# An antibody Fv against a DUF2513 domain-containing protein

Our target was a DUF2513 domain-containing protein: MKLDYDLIRSLLLMVEEDTDGYINLSVEYFCDKLRTRNHIQIRYHLKYLLDSHFIEGTYTRDAIMDITPLGRNYLDHIRNDTIWNKTKKKLQPLGTVPLTVISQVAASCISSKLGL

We started from this Fv, with each chain numbered sequentially: VH: QVQLQQSDAELVKPGASVKISCKASGYNVTHSPMHWAKQKPEQGLEWIGYILYKDSSTKYNEKFKGKATLTADKSSSTAYMQLNSLTSEDSAVYFCKRTQSDHWGQGTTLTVSS VL: DIQMTQSPASLSVSVGETVTITCRASENIDNQLAWYQQKQGKSPQLLVYAASHLEDGVPSRFSGSGSGTQYSLKINSLQSEDFGSYYCQHKWSTPYTFGGGTRLEIK

Every structure and binding outcome here was predicted by computer, and none was measured.

## The light chain: CDR-L3 and the framework

Our first candidate carried light W92E, in CDR-L3. Its predicted effect on binding, judged against the starting design, was a large reduction. The tryptophan had rested against target H39, I40 and R43, while its backbone made hydrogen bonds to target H39 and R43. Glutamate might look like a natural partner for that arginine, but it gave up a broad aromatic surface, and no reliable complex emerged. The ring probably offered more than a charge could replace, and the starting design stayed the running best.

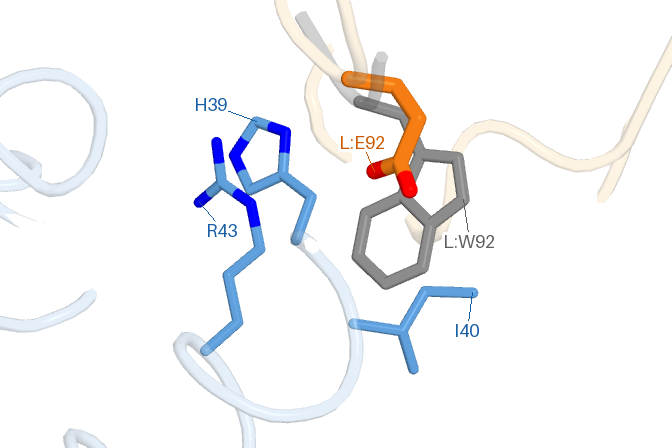
Light W92E beside target H39, I40 and R43, with the old side chain in gray, the new one in orange and target residues in blue. In every panel, a dashed line is a polar contact in that particular model; the text counts only contacts that most of the models share.

Next came light Y49F, in the framework just before CDR-L2. This variant was predicted to leave the Fv about as able to bind as before. Tyrosine had lain against target T60 and R61 and made a hydrogen bond to the arginine. Phenylalanine kept the packing without that bond, while elsewhere light Q32 stopped packing against target R43. The hydroxyl therefore seemed dispensable, but removing it earned nothing, and tyrosine stayed.

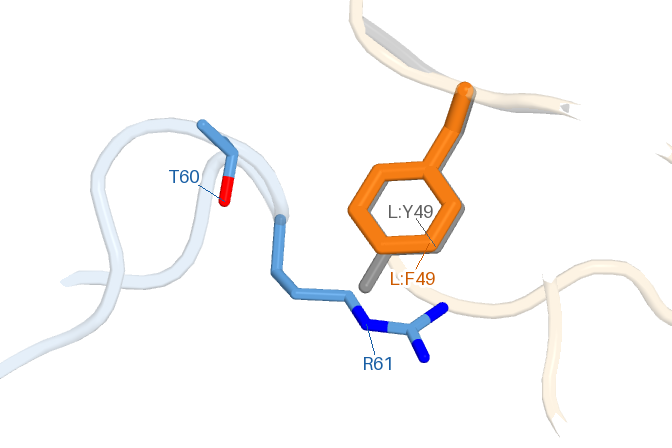
Light Y49F with target T60 and R61.

The same position then became alanine. With light Y49A, the candidate ranked far below the running best in predicted binding. A methyl group could hardly cover target T60 and R61 as the ring had, and the Fv could no longer be placed on the target with confidence. Set beside phenylalanine, this suggested that the ring was the useful part of the tyrosine.

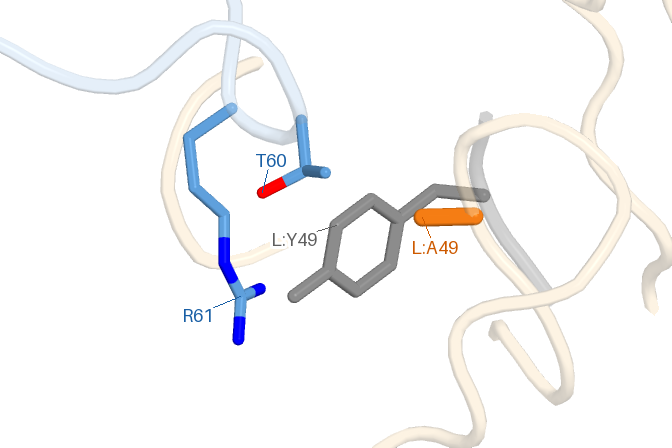
Light Y49A with target T60 and R61.

Back in CDR-L3, it seemed that light K91E left predicted affinity much lower. The lysine's contact had been a hydrogen bond from its backbone to target R43. Glutamate has the same backbone, yet it gave no dependable binding mode, so that contact did not explain the loss. The side chain may have helped set the loop's shape or the local charge.

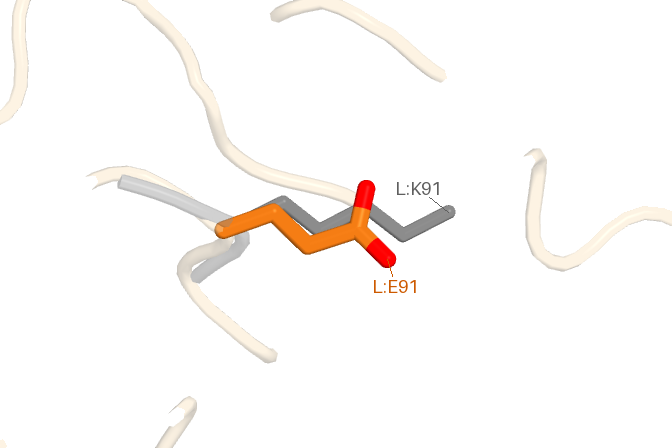
Light K91E, with no target residue near enough to be drawn.

## The heavy chain: CDR-H2

Over on the heavy chain, the effect of K54Q on computed binding was roughly neutral. Lysine had formed a salt bridge with target D18, whereas glutamine only grazed target K33. Elsewhere, heavy H35 gained a hydrogen bond to target E28, and light W92 lost its backbone bond to target R43. Either the salt bridge was worth little or these changes offset one another. The mutation was not kept.

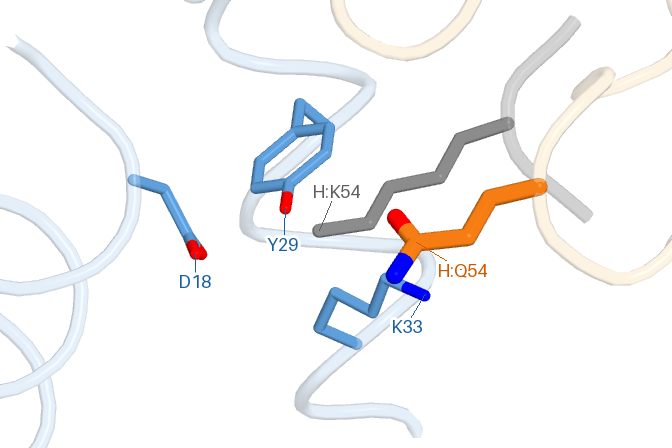
Heavy K54Q with target D18, Y29 and K33.

## The light chain aromatics

The light Y49E variant was expected to leave the Fv far less able to bind. In principle, glutamate could have paired with target R61, but it removed the ring that had covered both that residue and target T60, and no convincing complex was found. A flat ring can lie along an arginine, and a flexible carboxylate was apparently a poor substitute.

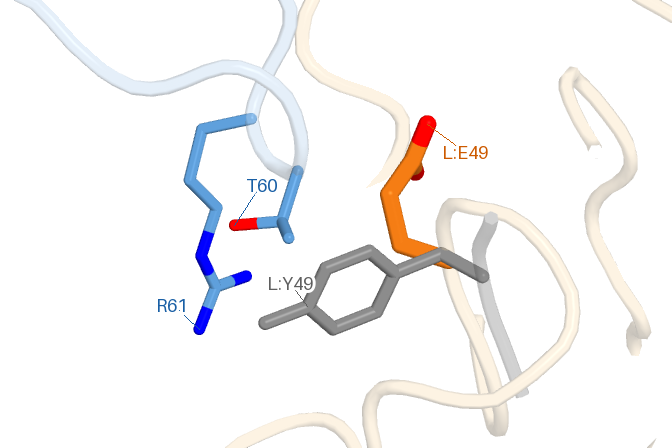
Light Y49E with target T60 and R61.

What about a bigger ring? With light Y49W, the candidate fell far below the running best as a predicted binder. Tyrosine's contacts with target T60 and R61 gave way to an uncertain arrangement, so we could only infer the cause. Being aromatic was evidently not enough, and the bulkier indole may not have fitted a space that suited a single six-membered ring.

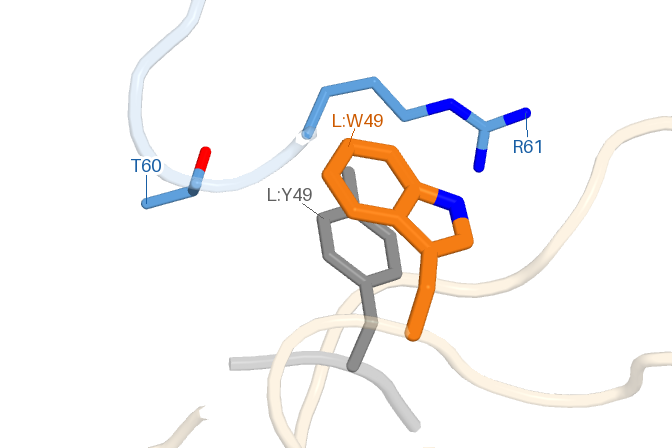
Light Y49W with target T60 and R61.

Then came light Y49D, which appeared to leave modelled affinity much lower. Aspartate is short and charged, with little surface to offer target T60 and R61 in place of the tyrosine, and again there was no trustworthy pose. Of the replacements at this position, only phenylalanine had held level, which pointed to a need for a ring of that size and shape.

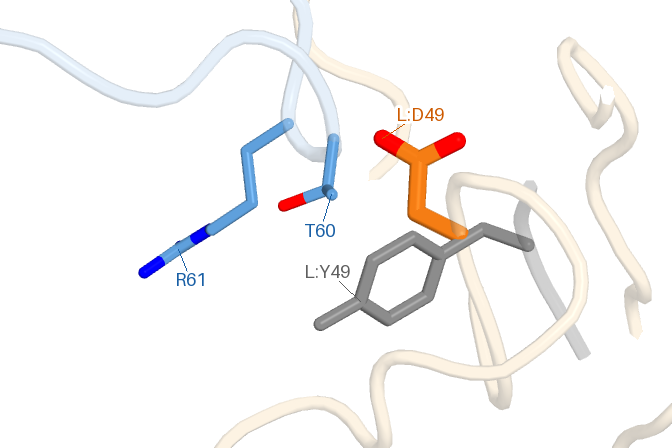
Light Y49D with target T60 and R61.

In CDR-L3, the predicted effect of light W92N on binding was a steep reduction. Asparagine is neutral, so an added negative charge could not be blamed this time, yet the complex was again poorly defined. What it shared with glutamate was the loss of the indole that had spanned target H39, I40 and R43, making lost packing the likelier explanation.

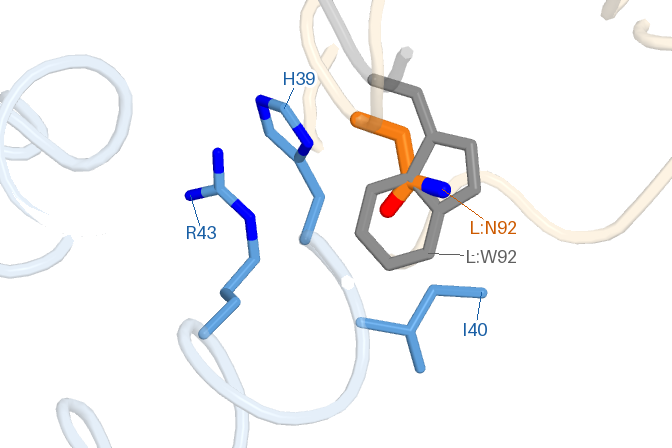
Light W92N with target H39, I40 and R43.

## CDR-H1 and CDR-L3 against the target's helices

The heavy P33K variant, in CDR-H1, was predicted to leave the Fv less able to bind. Proline had simply sat against target E28. Lysine kept that packing, made a hydrogen bond to the same residue's backbone and added a salt bridge with target D32. But its neighbours rearranged: heavy S57 lost its hydrogen bond to target D32, heavy L52 moved from target D32 to Y29, and heavy Y50 came to rest against target D32.

Perhaps that reshuffling, or the loss of proline's rigidity, cost more than the new bonds returned. An extra salt bridge was no guarantee of progress, and proline stayed.

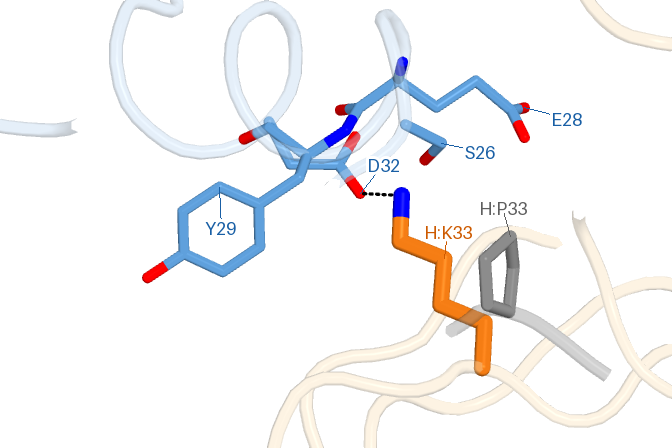
Heavy P33K with target S26, E28, Y29 and D32.

With light W92T, back in CDR-L3, the candidate ranked far beneath the running best for predicted binding. Threonine is small and branched, unlikely to reach across target H39, I40 and R43 as tryptophan had, and the Fv found no well-supported position on the target. Three smaller side chains had now fared alike, strengthening the case for a large packing surface here.

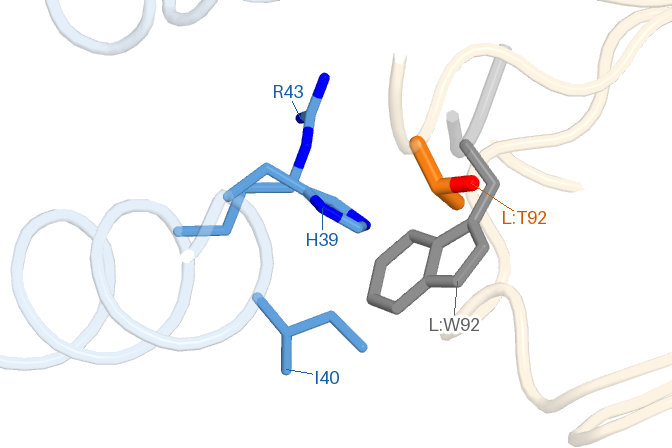
Light W92T with target H39, I40 and R43.

In CDR-H1, it seemed that heavy H31V left computed affinity about where it was. Histidine had touched target D18, I23, L25 and Y29, and valine retained only target L25 and Y29. Heavy K54 also ended up near the like charge of target K33. A small hydrophobic side chain apparently supplied the packing that mattered, but it brought no advantage, so the starting design remained the running best.

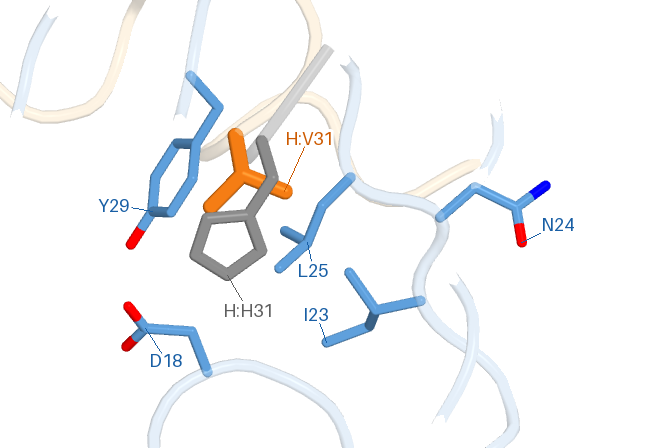
Heavy H31V with target D18, I23, N24, L25 and Y29.

## Around target D20 and R61

The next candidate carried heavy N28R, also in CDR-H1. Its predicted effect on binding, judged against the running best, was an improvement. Asparagine had merely brushed target I23. Arginine packed against that isoleucine and formed a salt bridge with target D20, both loop residues.

Think of arginine as a long, partly nonpolar stem with a charged tip. That combination plausibly suited a patch with a hydrophobic residue close to an acid, and there had been almost no existing contact to sacrifice. This candidate became the running best.

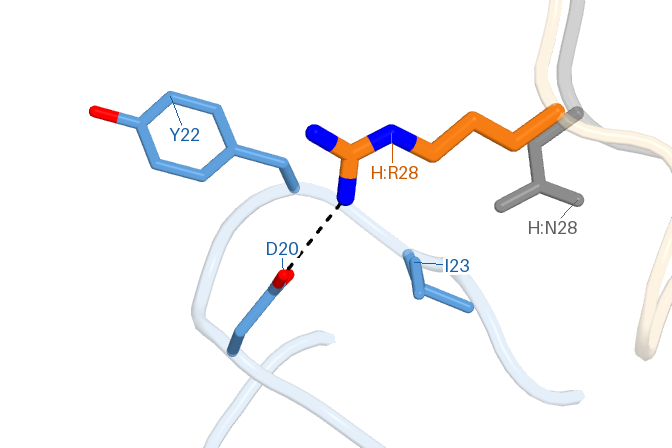
Heavy N28R with target D20, Y22 and I23.

On that background, the light E55D variant, in CDR-L2, was predicted to leave the Fv better able to bind. Both acids formed a salt bridge with target R61, aspartate with one methylene less. The new contacts appeared on the other chain: heavy H35 made a hydrogen bond to target E28, and heavy Y50 gained both packing and a hydrogen bond with target D32. The shorter side chain may have let the whole Fv settle a little differently. This mutation was carried forward alongside heavy N28R.

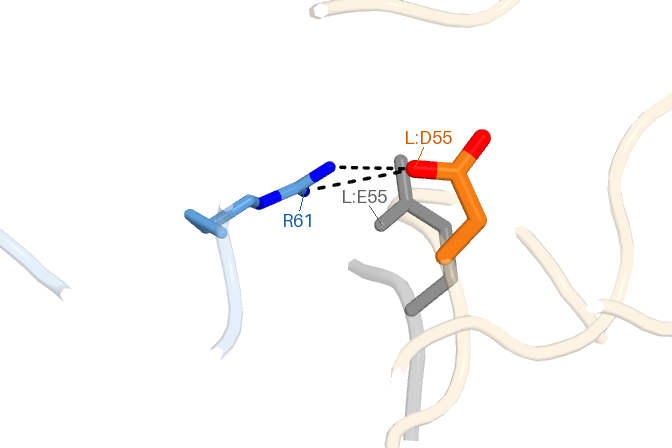
Light E55D with target R61.

Heavy R28N then restored the original asparagine in CDR-H1 while keeping light D55. With it, the candidate ranked far below the running best in predicted binding. The salt bridge to target D20 vanished, and packing against target I23 dwindled to a light touch. Farther away, heavy H35 lost its hydrogen bond to target E28, and both heavy S57 and the backbone of heavy T58 lost theirs to target R35, although heavy L52 gained packing against target D32. The arginine thus seemed to steady the heavy chain well beyond its own contacts, and it was retained.

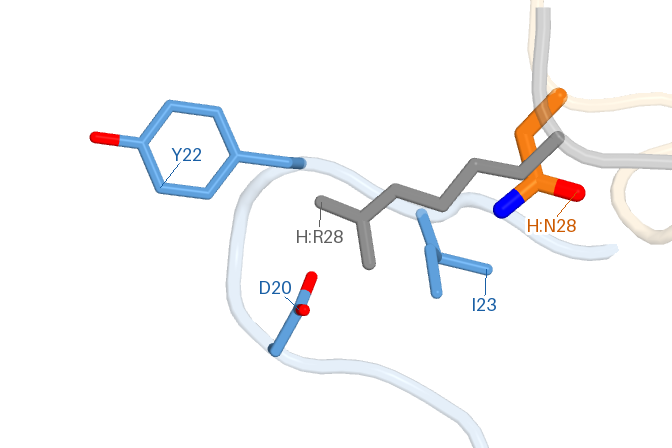
Heavy R28N with target D20, Y22 and I23.

## The whole interface

The best design overall combined heavy N28R with light E55D, and its predicted binding ranked far above that of the start, with a confidently modelled interface.

Its sequence was: VH: QVQLQQSDAELVKPGASVKISCKASGYRVTHSPMHWAKQKPEQGLEWIGYILYKDSSTKYNEKFKGKATLTADKSSSTAYMQLNSLTSEDSAVYFCKRTQSDHWGQGTTLTVSS VL: DIQMTQSPASLSVSVGETVTITCRASENIDNQLAWYQQKQGKSPQLLVYAASHLDDGVPSRFSGSGSGTQYSLKINSLQSEDFGSYYCQHKWSTPYTFGGGTRLEIK

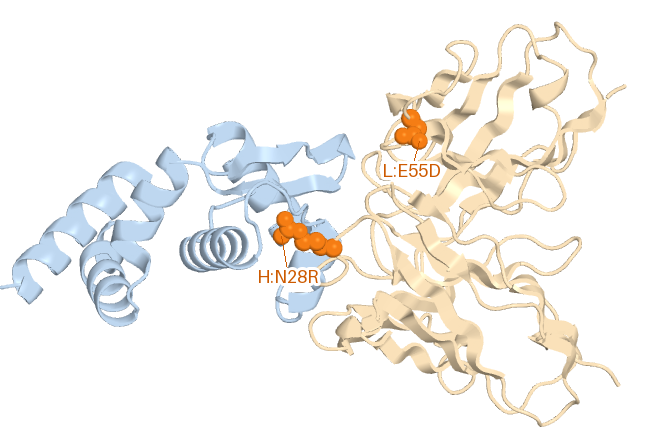
The final complex, with the target in pale blue, the binder in pale orange and the side chains of heavy R28 and light D55 as orange spheres.

So what did this target want from a binder? On the light chain, the predictions favored two aromatic supports: tryptophan at position 92 against target H39, I40 and R43, and tyrosine or phenylalanine at position 49 against target T60 and R61. They also favored lysine over glutamate at light 91, and aspartate over glutamate at light 55 as a partner for target R61.

On the heavy chain, they favored arginine at position 28, reaching target D20 and I23, and proline over lysine at position 33, beside target E28. Heavy 31 and 54 were more forgiving, accepting valine and glutamine respectively.

The changes to avoid, by these predictions, were trading either aromatic support for a small or acidic residue, enlarging light 49 to tryptophan, and adding a charge merely because an opposite one lay nearby. Charge pairing paid off where it filled a nearly unused position or refined an existing salt bridge, with the aromatic packing left in place.